Interviewer: The target is a polyketide cyclase from Micrococcales.

Target sequence: MIEVVRGTRLPADALWPVLSDVRAWGSWLPTVRSVTPVEPGRPEEVGASYVVLQPGLPRATWTVTEWVPGRTFTWESRSPGVRSTGTHELLPGPDGTGIRLGIAWAGPFAGAVRLLLGRRTRQYVTREAEALEATATGRLTR

Starting minibinder: EPRYPKLSYEEMRAFLRAMGPDFFPTDEEVRAVFRAHGATEEQIEELLREWRELRARREAEEARQ

Predicted complex (target, then binder):
Amino acid sequence: MIEVVRGTRLPADALWPVLSDVRAWGSWLPTVRSVTPVEPGRPEEVGASYVVLQPGLPRATWTVTEWVPGRTFTWESRSPGVRSTGTHELLPGPDGTGIRLGIAWAGPFAGAVRLLLGRRTRQYVTREAEALEATATGRLTR
Amino acid sequence: EPRYPKLSYEEMRAFLRAMGPDFFPTDEEVRAVFRAHGATEEQIEELLREWRELRARREAEEARQ
């Protein structure tokens, strides 16, 4: 499992609209080329699926398994021999918010995937937490 | 501390074919994966020959699109 936690003074209310608009990730995340809904008319909800394209990573279809506005969403991707889980949490506190982003692999090929993609995935998740804070900050100060 | 389960030769071949046409790990990355999962050096060399053929075929296919 890979997990990154980044603290910020921003409130969760400033972070969630940026984080949860997954269709717009390609416009502000340097690690994402595009996020395209399988069903364009379906809102972000459990069961909604998205094709995510990232430089240097395999194309993957992610299906939402948990959606808690203002707090968290989780999605899963399945491929032969591997199930991937992506977690995105906002942890409000007295002095700001913790941004917790994670990915886990399960199945017979999880070890191979971790060896092959783990370093790049950790770098991407770290950059994604940084970019989320920077983007939310920019929107508040405008 | 990661521990890697042993994979059979056929499972390793299945993994190569499952990586998809838009993902091209290097020979050294492929070698490291299979060595960690219990492949012999003879098996690794055979898997790399297959990987090189598969990669070349996929690259030629992309060039035509």
């Amino acid at each position: 499992m890979i997990e990154v936690v980044r603290g910020t003074r921003l409130p969760a209310d400033a972070l969630w609209p940026v984080l949860s608009d997954v269709r717009a990730w390609g416009s502000w995340l340097p690690t994402v080329r595009s996020v395209t809904p399988v069903e364009p008319g379906r809102p972000e909800e459990v069961g909604a699926s998205y094709v995510v394209l990232q430089p240097g990573l395999p194309r993957a279809t992610w299906t939402v398994t948990e959606w808690v506005p203002g707090r968290t969403f989780t999605w899963e991707s399945r491929s032969p021999g591997v199930r991937s889980t992506g977690t995105h949490e906002l942890l409000p506190g007295p002095d700001g918010t913790g941004i917790r982003l994670g990915i886990a692999w399960a199945g017979p090929f999880a070890g191979a995937v971790r060896l092959l993609l783990g370093r790049r995935t950790r770098q991407y998740v770290t950059r994604e937490a940084e970019a989320l804070e920077a983007t939310a900050t920019g929107r508040l100060t405008r | 501390e990661p521990r890697y389960p042993k994979l059979s030769y056929e499972e390793m071949r299945a993994f190569l074919r499952a990586m998809g046409p838009d993902f091209f790990p290097t020979d050294e990355e492929v070698r490291a994966v299979f060595r960690a999962h219990g492949a012999t050096e003879e098996q690794i060399e055979e898997l790399l020959r297959e990987w090189r053929e598969l990669r070349a075929r996929r690259e030629a296919e992309e060039a035509r699109q």

Designer: Every structure and binding outcome discussed here is a computational prediction, not a measurement.

Interviewer: The first variant makes the replacements V33Y and H37L in the binder's second helix. V33 touches target A112, L115 and L116, while H37 meets target G111 and A112 and hydrogen-bonds to the latter's backbone. Is this a weaker or stronger partner?

Designer: Far weaker, the prediction says, with no reliable placement on the target. Tyrosine may be too bulky for valine's place, and leucine's side chain cannot make that hydrogen bond. The starting design remains the current lead.

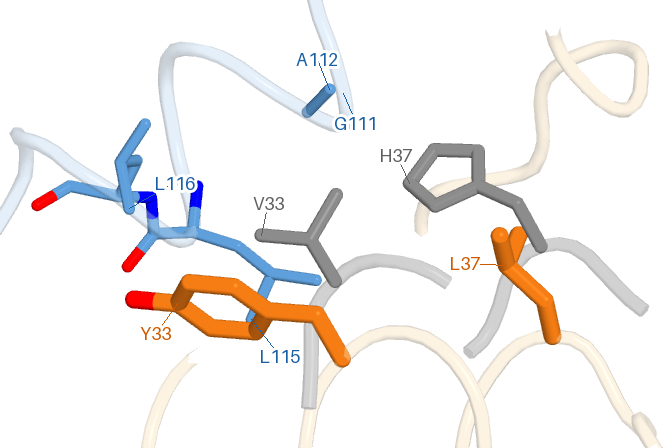
V33Y and H37L laid onto the earlier pose near target G111, A112, L115 and L116, with old side chains gray, new ones orange and target residues blue. In every panel, a dashed line is a polar contact in that particular model; only those that persist from model to model count as bonds in the text.

Interviewer: Binder F15, in the first helix, touches target F109, A112 and L116, and A18 meets target P80. Loop residue F23 lies against target P58, L116 and L117. Could F15M, A18D and F23Y boost binding?

Designer: No, predicted binding falls sharply, and the arrangement becomes uncertain. Losing a ring, adding a charge and adding a hydroxyl could each be costly against such a nonpolar surface.

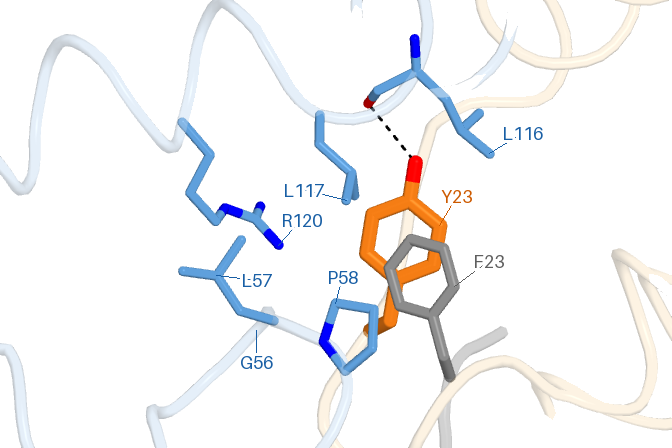
F23Y beside target P58, L116 and L117.

Interviewer: Suppose F15M and F23Y come with D22P instead. Binder D22, in the loop, forms a salt bridge with target R59. Is that an improvement?

Designer: No, it is predicted to be a long step backward, again without a dependable pose. Proline gives up the charge and restricts the backbone, though the two replacements shared with the previous variant may be responsible.

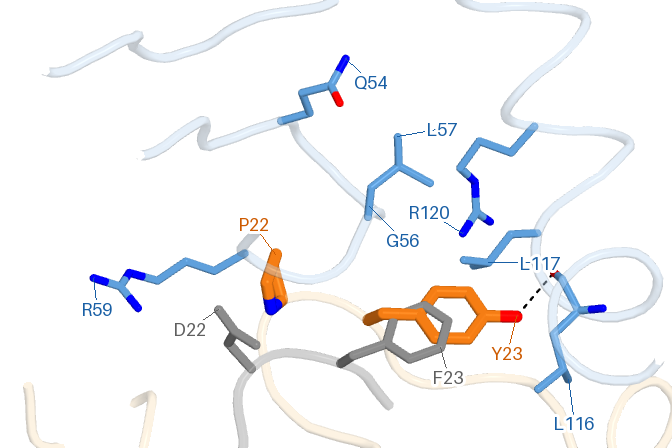
F23Y and D22P near target L57, R59, L116 and L117.

Interviewer: In the binder's first helix, A14 only grazes target F109, while F15 rests against it. If we introduce A14I and F15W, should we expect improvement?

Designer: No, expect a decline. No trustworthy pose emerges, so I can only infer that two enlarged neighbors crowd this face of the helix.

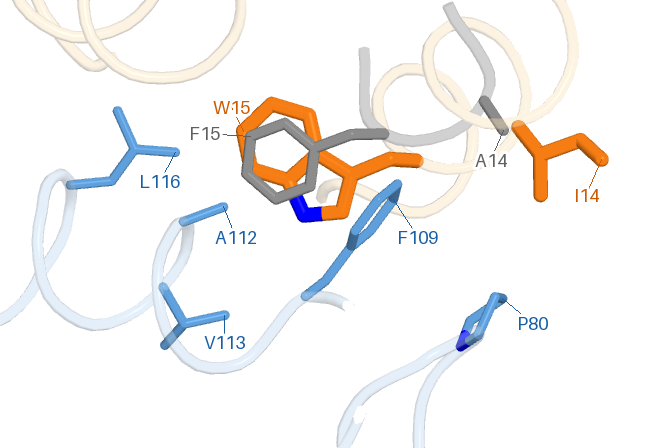
F15W and A14I with target P80, F109, A112 and L116.

Interviewer: Binder loop residue Y4 touches target G111 and L115, and F23 lies against target P58, L116 and L117. How would Y4F with F23T change the interaction?

Designer: It is predicted to strengthen it, making this the current lead. The binder shifts: F4 meets target G111 and A112, and T23 meets target L57, P58 and L117. Binder P5 and L7 gain target P108 and A14 gains target P80, while H37 leaves target G111 and A112. The smaller threonine may let the binder settle differently, but either replacement could contribute.

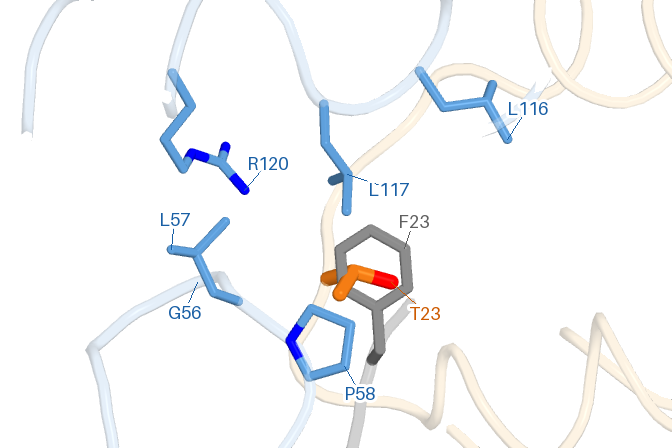
F23T among target L57, P58, L116 and L117.

Interviewer: Next come A14V and M19V in the first helix. Binder A14 now touches target P80, and M19 reaches target L116 and L117. Should this bind worse than the current lead?

Designer: Yes, much worse by prediction. V14 keeps target P80, but V19 touches target P58 instead of the leucines. Valine may lack methionine's reach, and its branching near the backbone suits helices less well.

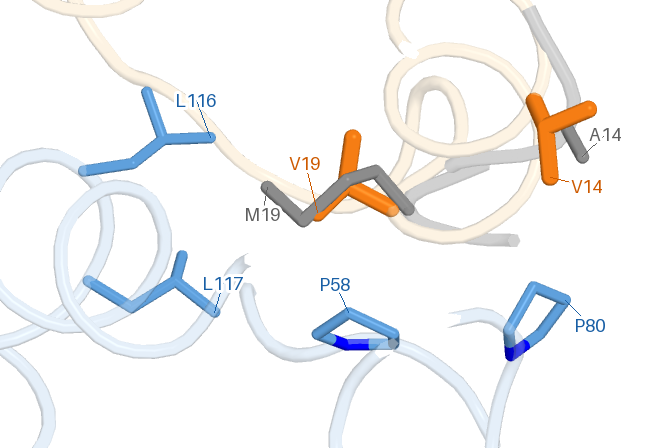
M19V and A14V with target P58, P80, L116 and L117.

Interviewer: In the binder's central loop, F24 has no consistent contact and P25 touches target L116. Does F24W with P25A make a weaker or stronger partner?

Designer: Stronger, it appears from the model, and both enter the current lead. W24 lies against target P55, G56 and R120, and its backbone hydrogen-bonds to R120 and the backbone of G56. This new foothold plausibly outweighs the losses: A25 only brushes target L116, and T23 leaves target P58 and L117.

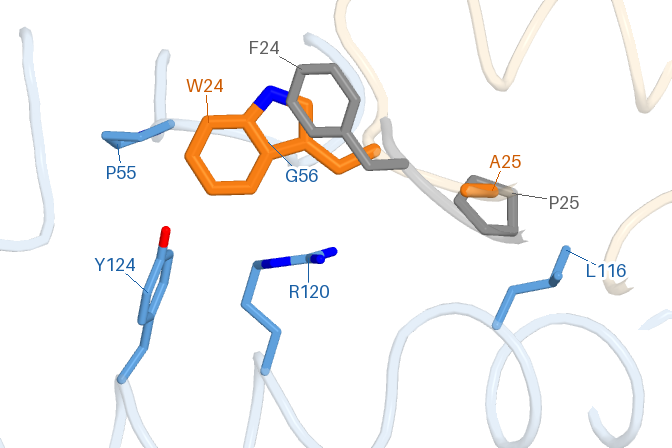
F24W and P25A near target P55, G56, L116 and R120.

Interviewer: Could M19Q with E29N boost binding? Binder M19 touches target L116 and L117, while E29, in the second helix, just skims that L116.

Designer: No, computed binding drops steeply. Q19 scarcely reaches target P58 and L117, and N29 still only skims target L116. Binder W24 loses both hydrogen bonds and its contact with target P55. A polar amide at 19 is probably a poor substitute beside leucines.

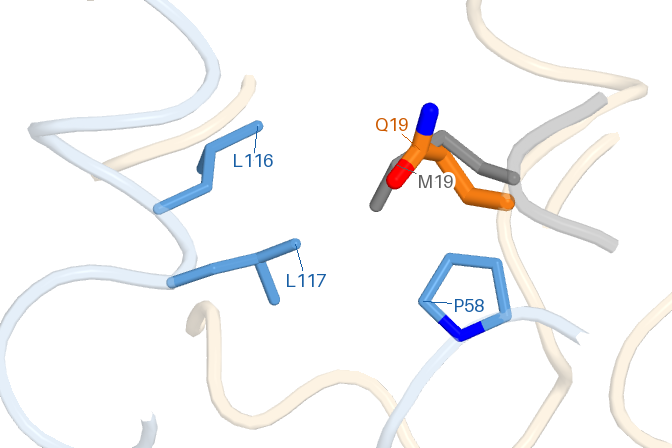
M19Q beside target P58, L116 and L117.

Interviewer: Now M19Q comes with E1M and L7A in the binder's opening loop. E1 has no lasting contact, and L7 touches target P108 and F109. Is this an improvement?

Designer: No, the prediction is a large step backward. M1 finds no partner, A7 keeps only target F109, and Q19 again makes marginal contact. Binder E11 gains target F109 and A25 gains target L116, but W24 loses target P55 and its hydrogen bond to R120. Suspicion falls on M19Q, shared by both variants, though it is not isolated.

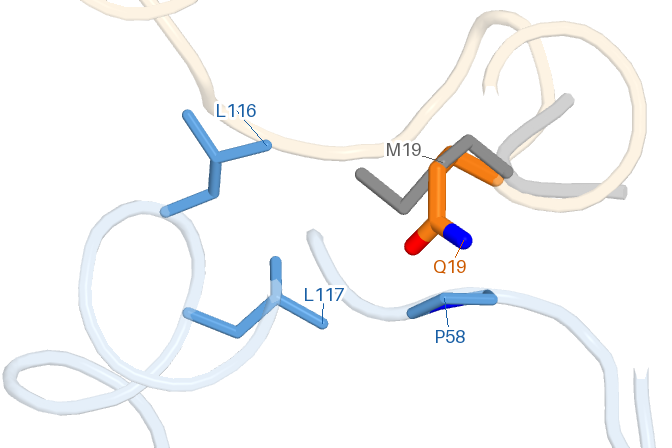
M19Q with target P58, L116 and L117.

Interviewer: Binder V33 currently touches target A112 and L116, and H37 touches target F109. With V33M and H37R, should we expect improvement?

Designer: No, expect a steep decline, with no credible bound arrangement. Both side chains grow longer, and arginine brings a charge toward a nonpolar patch, so the second helix may no longer fit.

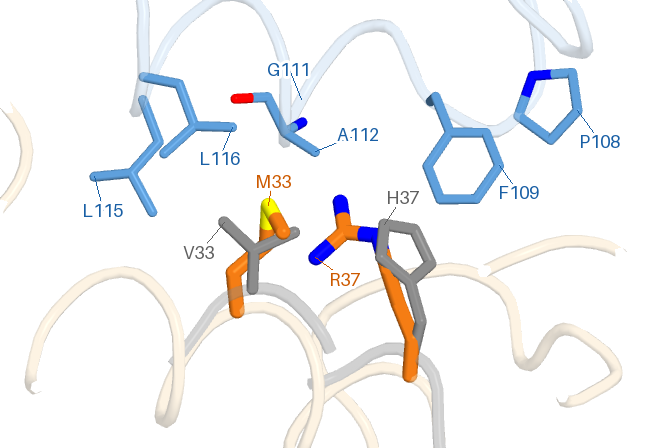
V33M and H37R near target F109, A112, L115 and L116.

Interviewer: How would L7A, W24F and E29N change the interaction? Binder L7 touches target P108 and F109, W24 holds target P55, G56 and R120, and E29 grazes target L116.

Designer: They are predicted to strengthen it, and all three join the current lead. A7 keeps target F109, which binder E11 also gains. F24, N29 and T23 gather on target L116, with T23 also reaching target L117. The tryptophan's contacts go, binder F15 leaves target L116, and M19 leaves both leucines. Regrouping around L116 may explain the gain. L7A and E29N each appear earlier in a losing variant, which further implicates their companion there, M19Q.

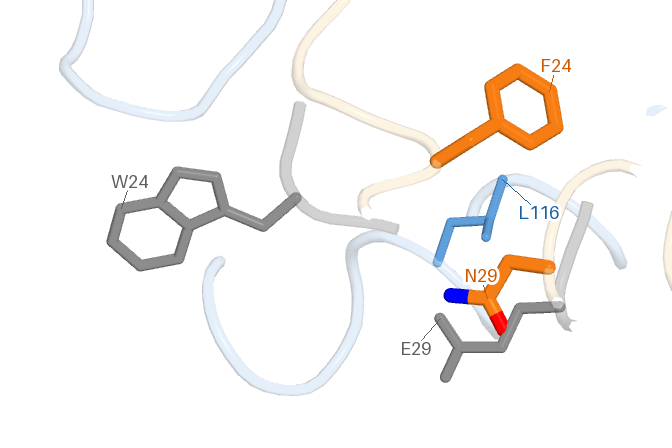
W24F and E29N at target L116, with the old binder laid onto the new pose.

Interviewer: Binder M19 now touches target P58, and N29 touches target L116. Should M19N with N29E bind worse than the current lead?

Designer: Yes, far worse in the prediction. The binder shifts, N19 hydrogen-bonds to target S79, E29 forms a salt bridge with target R119, and V33 gains target A112. Polar groups must shed water to pair up, so these bonds may not repay the lost packing.

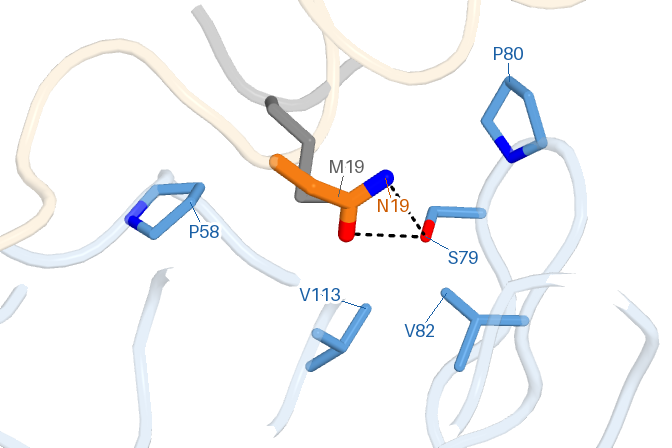
M19N near target P58, S79, P80 and V82.

Interviewer: Take F4Y and H37N. Binder F4 rests on target G111 and A112, and H37 on target F109. A weaker or stronger partner?

Designer: Weaker, as modelled. Y4 moves to target A106, G107 and P108, while N37 keeps target F109. Binder A7 gains target P108, and E11 trades target F109 for G81, hydrogen-bonding to its backbone. The added hydroxyl may steer the ring away from its seat, although H37N could also matter.

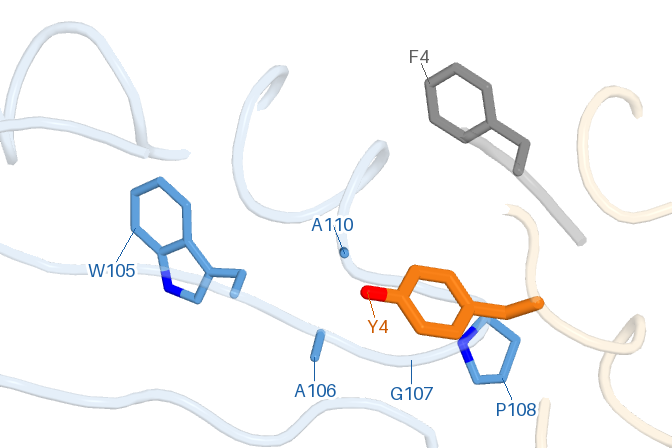
F4Y near target A106, G107 and P108, with the old binder laid onto the new pose.

Interviewer: Binder T23, N29 and V33 all touch target L116, and T23 also meets target L117. Could T23F, N29E and V33F boost binding?

Designer: No, they are expected to reduce it greatly. F23 touches target P58 and both leucines, F33 moves to target F109, A112 and V113, and E29 hardly meets target L116. Binder F4 gains target L115, H37 hydrogen-bonds to the backbone of target P108, and F15 trades target A112 for V82. These plentiful contacts do not readily explain the drop.

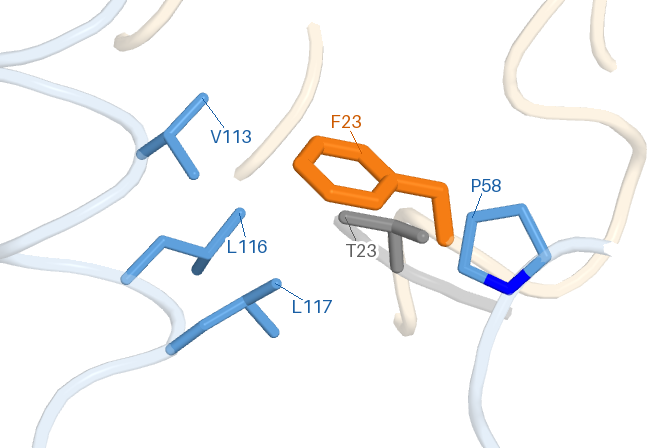
T23F against target P58, V113, L116 and L117.

Interviewer: Is K6R with M19N and N29E an improvement? Binder K6, in the opening loop, has no stable contact, while M19 and N29 touch target P58 and L116 respectively.

Designer: No, it is a major predicted setback. R6 stays unengaged, and in a shifted pose N19 only brushes target S79 and P80, as E29 does target L116. Binder P5, E11 and F15 lose target P108, F109 and A112 respectively. The repeated pair at 19 and 29 seems the likelier cause.

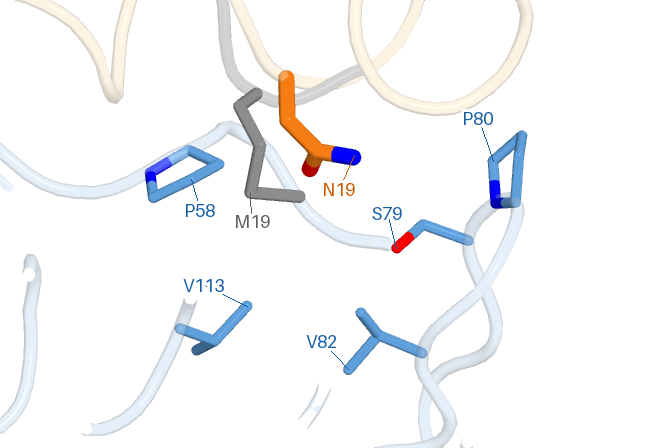
M19N with target P58, S79 and P80.

Interviewer: Binder F15 sits against target F109, A112 and V113, and N29 against target L116. If we introduce F15H and N29E, should the binder improve?

Designer: No, expect a severe decline, with no reliable pose. Histidine keeps a ring, but a smaller, more polar one that probably suits this hydrophobic patch poorly. The charge at 29 may add to the cost.

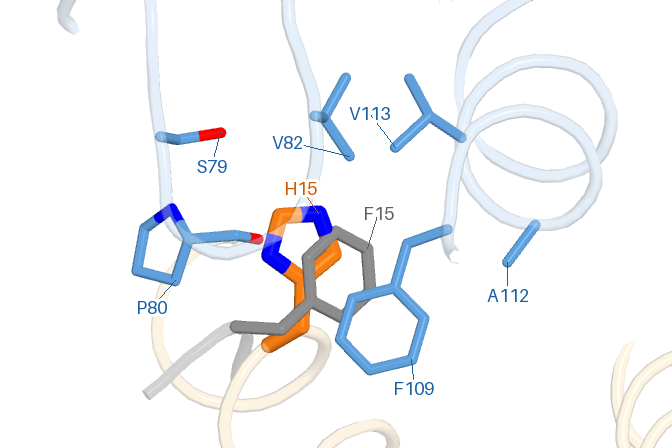
F15H among target V82, F109, A112 and V113.

Interviewer: How would M19Y, T23I and N29M change things? Binder M19 touches target P58, T23 touches target L116 and L117, and N29 shares that L116.

Designer: They would weaken the computed interaction. Y19 spreads across target P58, S79, V82, V113 and L117, while I23 and M29 keep their predecessors' partners. Binder D22 gains target L57 and P58, but F15 trades target A112 for V82, and V33 loses target L116. The extra bulk may displace existing packing.

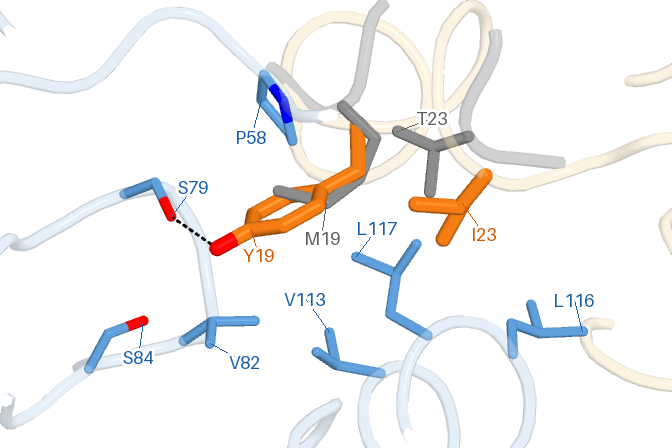
M19Y and T23I near target P58, V82, V113, L116 and L117.

Interviewer: Consider F15L and M19E, where binder F15 touches target F109, A112 and V113, and M19 touches target P58. Should this variant bind worse?

Designer: Yes, it is predicted to be far worse, and its placement is unresolved. Leucine lacks the broad aromatic face, and glutamate puts a charge near nonpolar residues. Either could unseat the first helix.

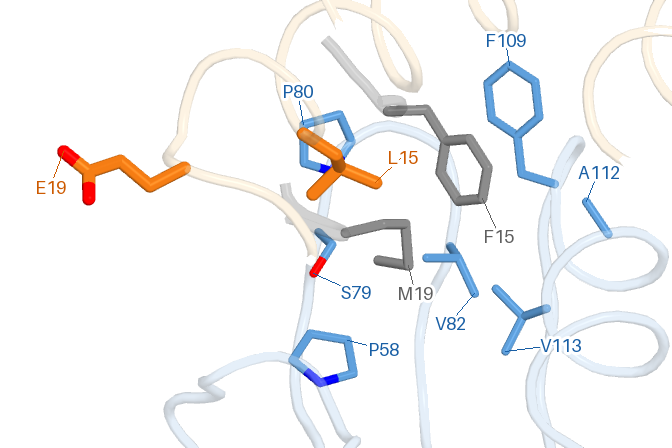
F15L and M19E laid onto the earlier pose near target P58, F109, A112 and V113.

Interviewer: Binder E11 and F15 both touch target F109, and V33 touches target L116. Do E11F, F15W and V33F make a weaker or stronger partner?

Designer: Much weaker, the model suggests, with no convincing bound structure. Three larger aromatic side chains may overfill the space between the binder's helices and the target.

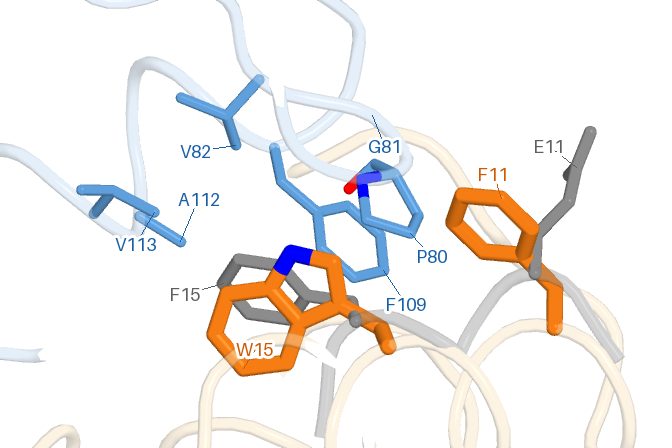
F15W and E11F near target P80, G81, V82 and F109.

Interviewer: Which design is best overall?

Designer: The current lead, carrying Y4F, L7A, F23T, P25A and E29N, with position 24 back to phenylalanine. It is predicted to bind far better than the start, and its interface is modelled with confidence.

Final sequence: EPRFPKASYEEMRAFLRAMGPDTFATDENVRAVFRAHGATEEQIEELLREWRELRARREAEEARQ

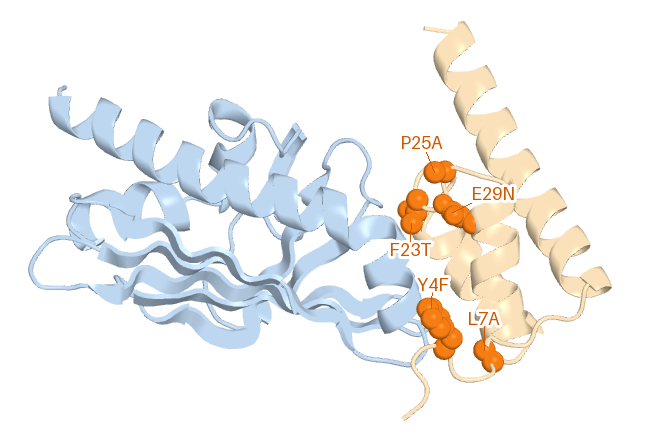
The final complex, with the target pale blue, the binder pale orange and side chains that differ from the start as orange spheres.

Interviewer: What does this target want from a binder?

Designer: The predictions favor closely fitted, mostly nonpolar coverage of target F109 and the helix bearing A112, V113, L116 and L117, flanked by target P58, P80 and P108.

In the binder's first helix, they favor phenylalanine at 15, against target F109, A112 and V113, and flexible, nonpolar methionine at 19, against target P58. Every variant changing either fares worse. Alanines at 14 and 18 suit target P80. Around target L116, the preferred binder set is small T23, aromatic F24, neutral N29 and compact V33. Binder F4 covers target G111 and A112, P5 meets target P108, and A7, E11, M12 and H37 surround target F109.

The predictions disfavor polar side chains at binder 15 and 19, extra bulk at 23 and 33, and restoring the charge at 29, even where new contacts appear. Because the replacements always come in groups, each single-position preference remains an inference.